Substitutions in an antibody Fv against a DUF1697 domain-containing protein

An aspartate in a surface loop was the most distinctive residue of the site on the target, a DUF1697 domain-containing protein. In the starting Fv, both CDR-H1 and CDR-H3 reached this aspartate. CDR-H2 lay against the helix preceding the loop, while VL covered part of the loop and a nearby strand. All structures and outcomes described here were model-based predictions, and none was tested experimentally.

Target sequence: MTRYVALLRAVNIGGGSSMVMTELKEVFVSCGFDGVATYIQSGNVVFGCPETDEVAILAEIDRGIKQRWGRDVPVLLRSLAELDAMIAANPYLDVQTDHTKLLVTMLSSDPGADKQAALAAPPGETGTLTLLGRDVFVHVPDGYGRSKLSNAFVEKKTGVVGTTRNWRSVLKLRDMAAA

Starting Fv: VH: DVQLQESGPSLVKPSQTLSLTCSVTGDPDYYGRWSWIRKFPGNRLEYMGYVLFDWVAVYNPSLKSRISITRDTSKNQYYLDLNSVTTEDTATYYCANRGLAYWGQGTLVTVSA VL: DIVLTQSPATLSVTPGNSVSLSCRASQSVQRNAHWYQQKSHESPRLLIKYASQRESGIPSRFRGRGRGTRFRLSINSVETEDFGMYFCQQRLGPRLTFGGGTKLEIK

This is the structural model for those sequences.
């Protein structure tokens, strides 16, 4: 049984219809996943599954979401082992104790070495970012709302779909996945 | 600010386990890297490893079969155990936190018969 | 692991002159290279983080530059308190490594 976190992109950010987290939990249960729990309103779901093929897991999630809401919602997946490796790899770990100023944009795939080499903050930006594998680590000393290092910026520069969470949420999700 | 202080023996015999404690006061980064570093005679620094909270430990591969770094979250202390020491392990040992911006004063450990 | 090679191993300088220390990484660390000073009988002191950002309280005569695999620390007009060891470090996780060091000594 492998533990996972699914992160839905852009859930509940519009003013129209919203995705109810208890219903999202029910969708994941209907996929046959174990120990399903949600965290806050951002579309974070922790669960267990014996399957280790990410593509297969995401296909089941995509079918459930499409059936329930008729929407194609991008979903990012990380195992507990991947979360632990990502947390250890964060080059900005230790430099900021306000964990809302540390973020990660998790990408659906590794954008490759050329994108890693080219990734840079725009002129005038006080924040910094680092791409490792399929994770973009972000440090924003002046706060995320004032930074140009948004989810959209990272997606534009890498050419890969992603979703962003602050470090506090990452640590909480890891803790939930390990329970 | 954070203050760190190493404590433990200054002399250890070959083949024994070297055990050190780092005591931490002030405002550490609890979810950061709780690190151990050593300085050899001849002024070379070696990053030995760290523990993240109490979940994950990451070790220098040259030490991985001998080293353990653990943390007691209730005491603001964390520990280094280095097994099967030899005279090559003679060094000044430092603990560090907050991106290695804050270091203990260091403790010299001599390994000799 | 990422190997950091520092050069020169020893650098002799007359106070008032300027120097530059080199650090080369075996693979790109992007901007995740840092510089430390260690004087005799003291703990290491962080000087420069993220290639070029001076730590609080570090004199402006210390300047870092570089990205990728090549980094330099410059000391403009060396002062007598600047003599000691200088280490580069990388933090492109999960494992952190130090360079072999450069000794800055009086000529």
């Amino acid at each position: 049984m492998t533990r996972y976190v699914a992160l839905l992109r852009a859930v509940n950010i519009g003013g129209g219809s919203s995705m109810v987290m208890t219903e999202l939990k029910e969708v994941f249960v209907s996929c046959g996943f174990d120990g399903v729990a949600t965290y806050i309103q951002s579309g974070n779901v922790v669960f267990g599954c014996p399957e280790t093929d990410e593509v297969a897991i995401l296909a089941e999630i995509d079918r459930g979401i499409k059936q329930r809401w008729g929407r194609d919602v991008p979903v990012l997946l990380r195992s507990l082992a991947e979360l632990d490796a990502m947390i250890a790899a964060n080059p900005y770990l230790d430099v900021q104790t306000d964990h809302t100023k540390l973020l990660v944009t998790m990408l659906s795939s590794d954008p490759g070495a050329d994108k890693q080499a080219a990734l840079a903050a725009p002129p005038g930006e006080t924040g910094t970012l680092t791409l490792l594998g399929r994770d973009v680590f972000v440090h924003v000393p002046d706060g995320y709302g004032r930074s140009k290092l948004s989810n959209a910026f990272v997606e534009k520069k890498t050419g890969v779909v992603g979703t962003t969470r602050n470090w506090r949420s990452v640590l909480k999700l890891r803790d939930m996945a390990a329970a | 600010d954070v203050q760190l202080q190493e404590s433990g023996p200054s002399l250890v015999k070959p083949s024994q386990t070297l055990s050190l404690t780092c005591s931490v006061t002030g405002d550490p980064d609890y979810y950061g890297r709780w690190s151990w570093i050593r300085k050899f005679p001849g002024n070379r620094l070696e990053y030995m490893g760290y523990v993240l909270f109490d979940w994950v430990a990451v070790y220098n591969p040259s030490l991985k079969s001998r080293i353990s770094i653990t943390r007691d979250t209730s005491k603001n202390q964390y520990y280094l155990d280095l097994n099967s020491v030899t005279t090559e392990d003679t060094a000044t040992y430092y603990c560090a936190n907050r991106g290695l911006a804050y270091w203990g004063q260091g403790t010299l450990v001599t390994v000799s018969a | 692991d990422i190997v950091l090679t520092q050069s020169p191993a020893t650098l002799s300088v007359t106070p008032g002159n300027s120097v530059s220390l080199s650090c080369r990484a075996s693979q790109s660390v992007q901007r995740n290279a840092h510089w430390y000073q260690q004087k005799s009988h003291e703990s290491p002191r962080l000087l420069i983080k993220y290639a070029s950002q001076r730590e609080s309280g570090i004199p402006s005569r210390f300047r870092g530059r570089g990205r990728g695999t090549r980094f330099r620390l410059s000391i403009n007009s060396v002062e007598t308190e600047d003599f000691g060891m200088y280490f580069c470090q990388q933090r492109l996780g999960p494992r952190l490594t130090f360079g072999g060091g450069t000794k800055l000594e009086i000529k």

Residues are numbered sequentially along each chain, not by an antibody scheme, and binder residues are marked VH or VL. Each candidate was made from, and compared with, the best design up to that point, called the baseline.

1. With VH D29T, Y31I and Y50M, predicted affinity probably rose above that of the starting baseline. In CDR-H1, VH Asp29 had rested against target Asp94 and Thr97, whereas VH Thr29 made no stable contact. VH Tyr31 had met target His99 and Leu171, but VH Ile31 only grazed the histidine. In CDR-H2, VH Met50 packed against target Ala88, replacing the tyrosine's hydrogen bond to that residue's backbone. VH Phe53 gained contact with target Ile87 and Leu171, and VL Gln30 with target Thr130, while VH Arg33, Trp55 and Val56 lost some packing. Removing a carboxylate beside target Asp94 or rearranging the nonpolar contacts may have helped, but the effects could not be separated. All three substitutions were carried forward.

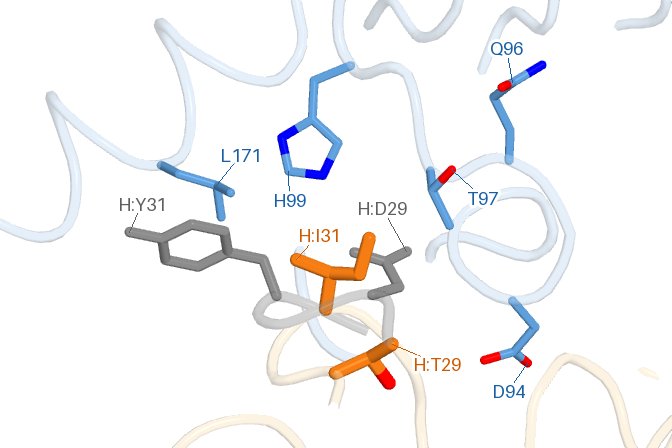
VH Y31I and D29T are shown with old side chains in gray, new ones in orange, and target Asp94, Gln96, Thr97, His99 and Leu171 in blue. In every panel, a dashed line is a polar contact in that particular model; the text counts only contacts that most of the models share.

2. Per the model, binding after VH I31E and W34R moved upward from the baseline. VH Glu31 lost the isoleucine's faint contact with target His99, and neither tryptophan nor arginine at VH position 34 steadily touched the target. The new contact came from VH Tyr30, which packed against target Asp94 and hydrogen-bonded to it. This suggested an indirect effect on the shape of CDR-H1, attributable to neither substitution alone. Both were kept.

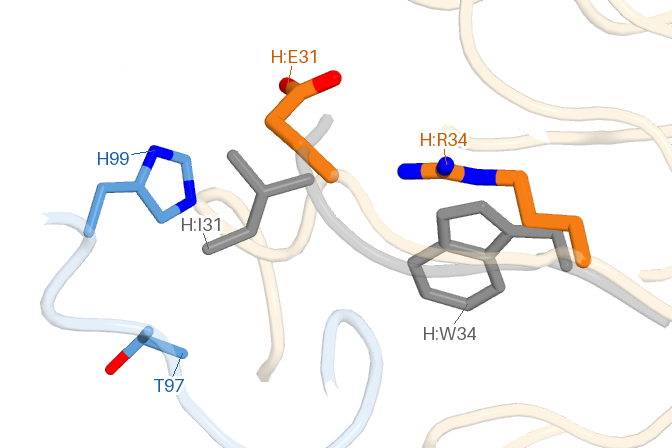
VH I31E and W34R are shown with target Thr97 and His99.

3. VH L52F was flagged in the prediction as a possible affinity loss. VH Leu52, in CDR-H2, had sat on a hydrophobic patch formed by target Ile87 and Leu93. Phenylalanine kept these contacts and added target Ala88, so lost contacts did not explain the result. The rigid ring may have fitted the patch less comfortably than leucine, which was retained.

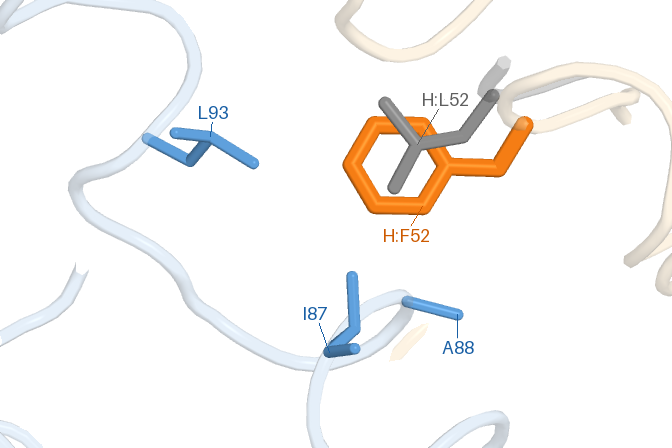
VH L52F is shown with target Ile87, Ala88 and Leu93.

4. When VH W55Y and G99Y were introduced, the computed verdict for binding was severe impairment. In the baseline, VH Trp55 in CDR-H2 hydrogen-bonded to target Asp84 and lay against target Arg174, while VH Gly99 in CDR-H3 just reached target Asp94. The candidate could not be placed reliably on the target, leaving its contacts unknown. Tyrosine may have failed to reproduce the indole's interactions, or a ring in place of glycine may have crowded the target loop. Neither substitution was kept.

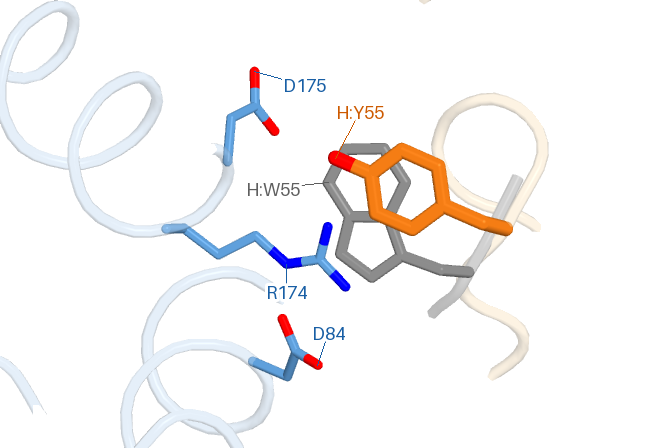
VH W55Y is shown with target Asp84, Arg174 and Asp175, with the candidate laid onto the earlier design's pose.

5. Together, VH G99S and VL G93L pushed predicted binding sharply downward. Both glycines had skimmed the surface, VH Gly99 at target Asp94 and VL Gly93, in CDR-L3, at target Ala89 and Leu132. Again, no dependable bound arrangement emerged. Glycine fits tight spaces and permits backbone angles that other residues disfavor, and either loop may have relied on this. The baseline was unchanged.

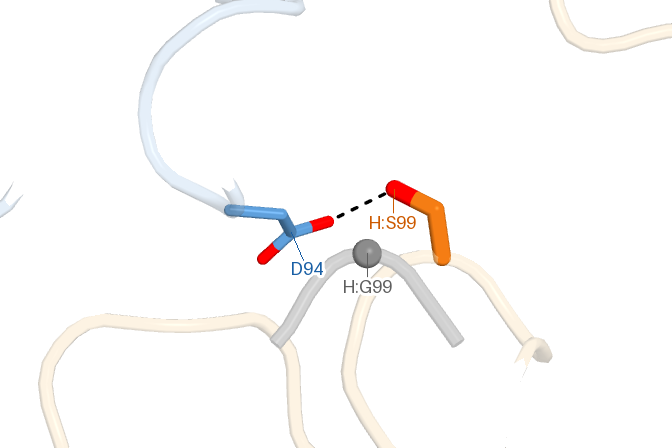
VH G99S is shown with target Asp94.

6. The candidate carrying VL Y50K underperformed the baseline by a wide margin in modelled binding. VL Tyr50, in CDR-L2, had hydrogen-bonded to the backbone of target Pro91 and packed against target Tyr92 and Val95. Lysine only brushed target Tyr92 and Thr130, and the hydrogen bond from VL Asn32 to target Thr130 also disappeared. A flexible, charged side chain was apparently a poor replacement for a ring that offered both a broad packing face and a hydroxyl. The tyrosine stayed.

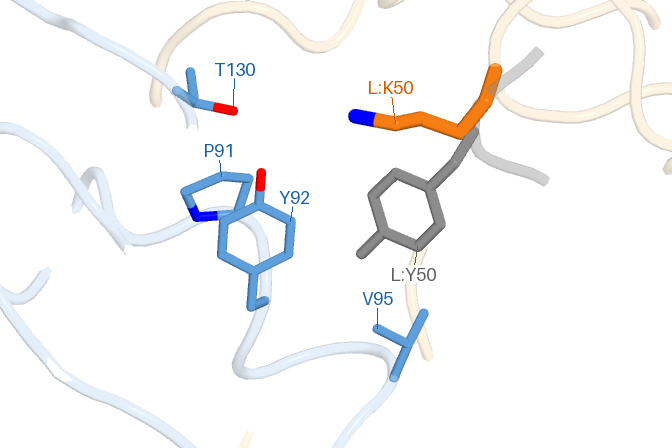
VL Y50K is shown with target Pro91, Tyr92, Val95 and Thr130.

7. The VH Y30W candidate's predicted affinity probably stayed level with the baseline. Tryptophan still packed against target Asp94 and extended to target Thr97, but it gave up the tyrosine's hydrogen bond to the aspartate. The wider contact may have offset the lost bond. The substitution was not adopted.

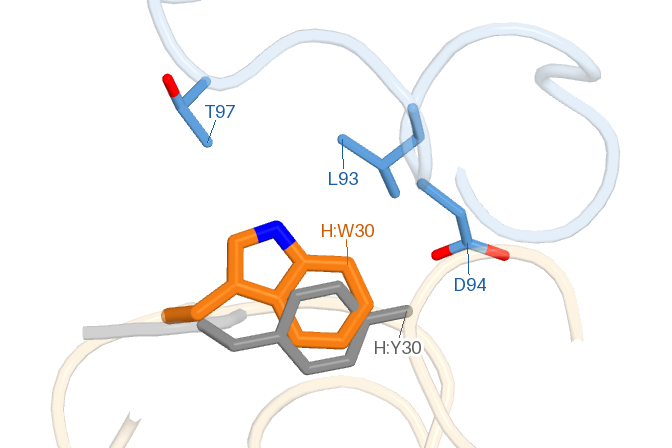
VH Y30W is shown with target Leu93, Asp94 and Thr97.

8. After VH V56I, modelled binding moved upward relative to the baseline. VH Val56, in CDR-H2, had touched only target Ala88 in that baseline, whereas isoleucine also reached target Asp84 and Ile87. These residues shared one face of a helix, and the extra carbon plausibly filled space along it while preserving valine's branched shape. This candidate became the baseline.

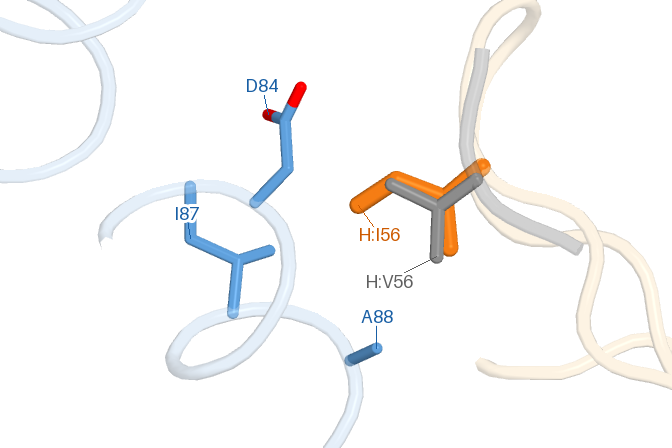
VH V56I is shown with target Asp84, Ile87 and Ala88.

9. VL Q53E was flagged as possibly neutral for predicted affinity. Neither glutamine nor glutamate at this CDR-L2 position made lasting contact with the target, so the added charge probably lay too far away to matter. Glutamine was retained.

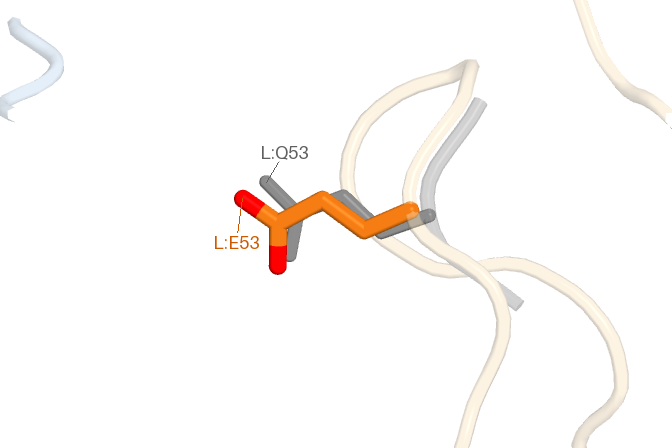
VL Q53E is shown with no target residue close enough to be drawn.

10. With VH Y30E and G32Y introduced, the computed verdict for binding was no change. VH Glu30 lost the tyrosine's hydrogen bond and packing with target Asp94. VH Tyr32, however, lay against target Asp94 and Thr97, where glycine had only grazed target Leu93 and Asp94. VH Glu31 gained a hydrogen bond to target His99, and VH Arg33 and VL Tyr50 added packing on the target loop, but VH Ile56 lost contact with target Asp84. Gains and losses appeared to cancel, and neither substitution was carried forward.

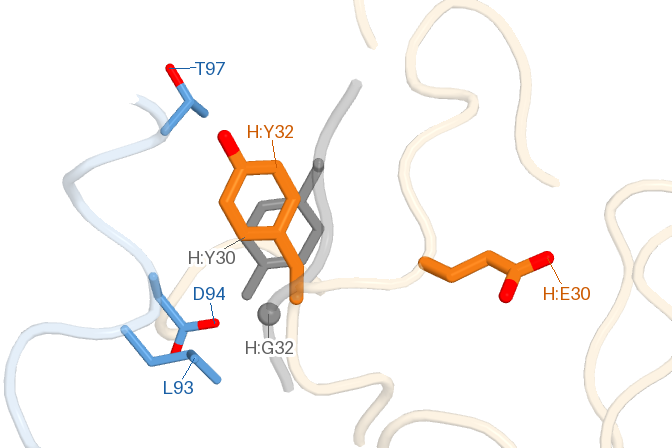
VH G32Y and Y30E are shown with target Leu93, Asp94 and Thr97.

11. VL L92Y pushed predicted binding upward. VL Leu92, in CDR-L3, had contacted only target Leu132. Tyrosine lay along target Thr130, Leu131 and Leu132 and hydrogen-bonded to target Gln116 and the backbone of target Leu131. In CDR-L1, VL Ser28 and Gln30 also gained hydrogen bonds with target Gln116. A ring bearing a hydroxyl seemed well suited to this strand, which offered nonpolar surface beside accessible polar groups. The substitution joined the baseline.

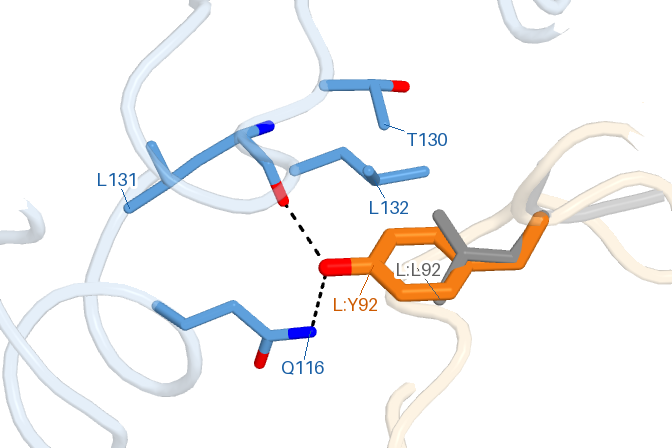
VL L92Y is shown with target Gln116, Thr130, Leu131 and Leu132.

12. The pair VH L52R and I56L greatly underperformed the baseline in computed binding. VH Leu52 had covered target Ile87 and Leu93, and VH Ile56 the helix face at target Asp84, Ile87 and Ala88. The candidate's placement was too uncertain for new contacts to be assigned. Putting arginine's charge on a hydrophobic patch was a plausible cause, although the altered branching at VH position 56 could also have contributed. Both substitutions were discarded.

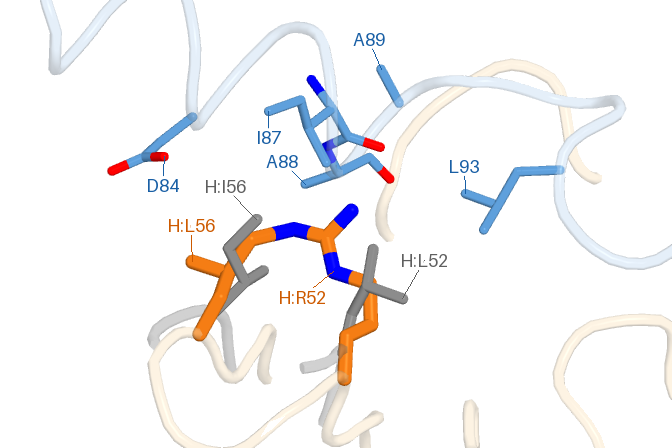
VH L52R and I56L are shown with target Asp84, Ile87, Ala88, Ala89 and Leu93, with the candidate laid onto the earlier design's pose.

13. The VH M50I candidate's predicted affinity probably sank far below the baseline. VH Met50 had packed against target Ala88, which isoleucine scarcely reached. The original tyrosine had also engaged that residue, suggesting that the position needed reach and that a shorter, beta-branched side chain could not supply it despite being hydrophobic. Methionine was kept.

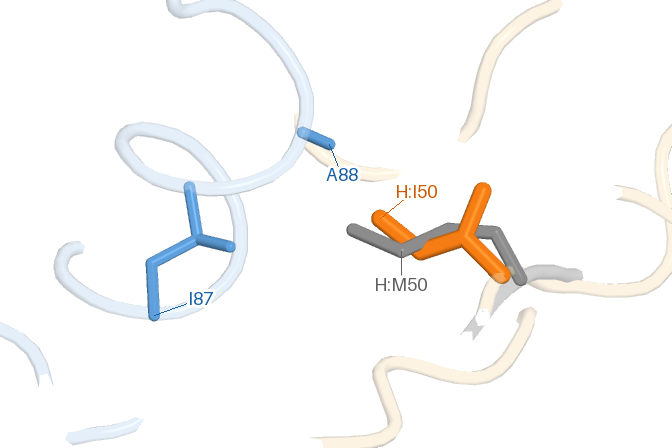
VH M50I is shown with target Ile87 and Ala88, with the old binder laid onto the new pose.

14. Per the model, binding after VH V58E moved steeply downward from the baseline. Valine and glutamate at this CDR-H2 position both made only marginal contact with target Ala88, so local contacts did not explain the drop. Farther away, VL Ser28 lost a hydrogen bond to target Gln116, and VL Gln30 lost its packing on target Thr130 and its bond to the backbone of target Leu131. VH Tyr30 and VL Tyr92 gained some packing. The charge may have shifted how the whole Fv was seated. The substitution was dropped.

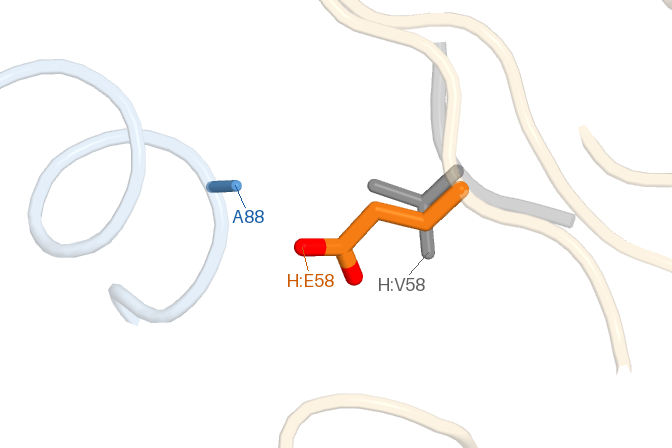
VH V58E is shown with target Ala88.

15. VL G93D was flagged for a possible large loss of predicted affinity. Glycine had lightly touched target Ala89 and Leu132, whereas aspartate held no stable contact. The adjacent VL Tyr92 exchanged packing on target Leu131 for packing on target Gln116, and VL Ser28 lost its hydrogen bonds to that glutamine. A side chain here may have distorted CDR-L3, an inference also consistent with the leucine in candidate 5. Glycine was retained.

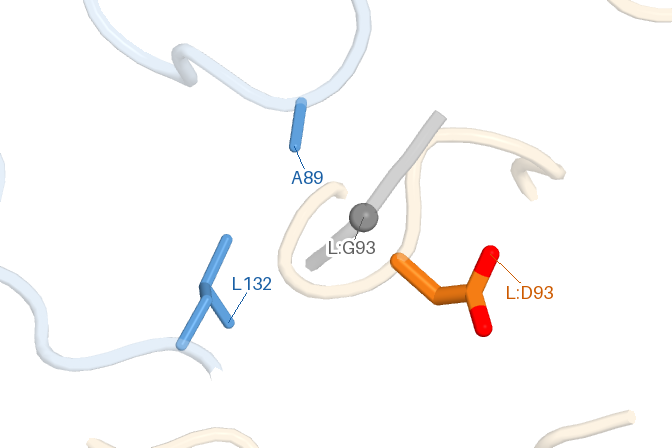
VL G93D is shown with target Ala89 and Leu132.

Candidate 11 was the best design overall. It differed from the start by VH D29T, Y31E, W34R, Y50M and V56I and by VL L92Y. Its predicted binding was far better than that of the starting Fv, and its interface was modelled with confidence.

Final Fv: VH: DVQLQESGPSLVKPSQTLSLTCSVTGDPTYEGRRSWIRKFPGNRLEYMGMVLFDWIAVYNPSLKSRISITRDTSKNQYYLDLNSVTTEDTATYYCANRGLAYWGQGTLVTVSA VL: DIVLTQSPATLSVTPGNSVSLSCRASQSVQRNAHWYQQKSHESPRLLIKYASQRESGIPSRFRGRGRGTRFRLSINSVETEDFGMYFCQQRYGPRLTFGGGTKLEIK

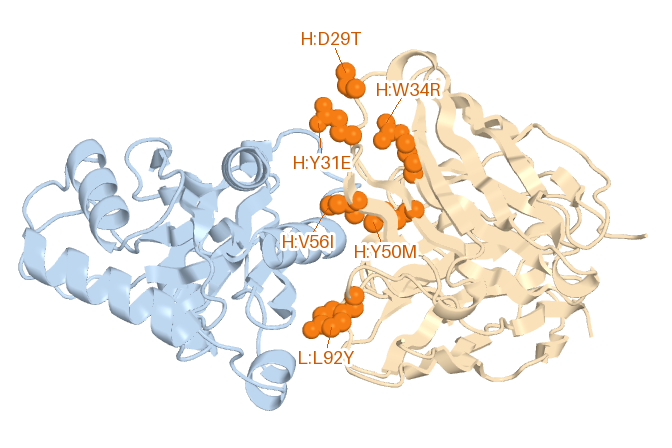
The whole final complex is shown with the target in pale blue, the binder in pale orange, and side chains that differ from the start as orange spheres.

On the target helix around Ile87 and Ala88, the predictions favored closely fitted nonpolar side chains from CDR-H2: a long methionine at VH 50, leucine at VH 52 and isoleucine at VH 56. Beside them, VH Phe53 covered target Ile87 and Leu171, and VH Trp55 spanned target Asp84 and Arg174.

At the target loop, they favored an aromatic hydrogen-bond donor at VL 50. VH Arg33, which was never varied, formed a salt bridge with target Asp94 and bonded to the backbone of target Ala88 and Asn90. VH Tyr30 also engaged the aspartate, although tryptophan there, or tyrosine at VH 32 together with glutamate at VH 30, served about equally well. Along the target strand from Thr130 to Leu132 and at target Gln116, the preference was for tyrosine at VL 92, accompanied by the polar VL Ser28, Gln30 and Asn32.

The predictions disfavored isoleucine at VH 50, phenylalanine at VH 52, lysine at VL 50, and acidic residues at VH 58 or VL 93. Replacing VH Trp55 or Gly99, or introducing VH Arg52 or Leu56, also fared poorly, though these were tried only in pairs. Light contact did not make a position free to change: the favored design kept valine at VH 58 and glycine at VH 99 and VL 93.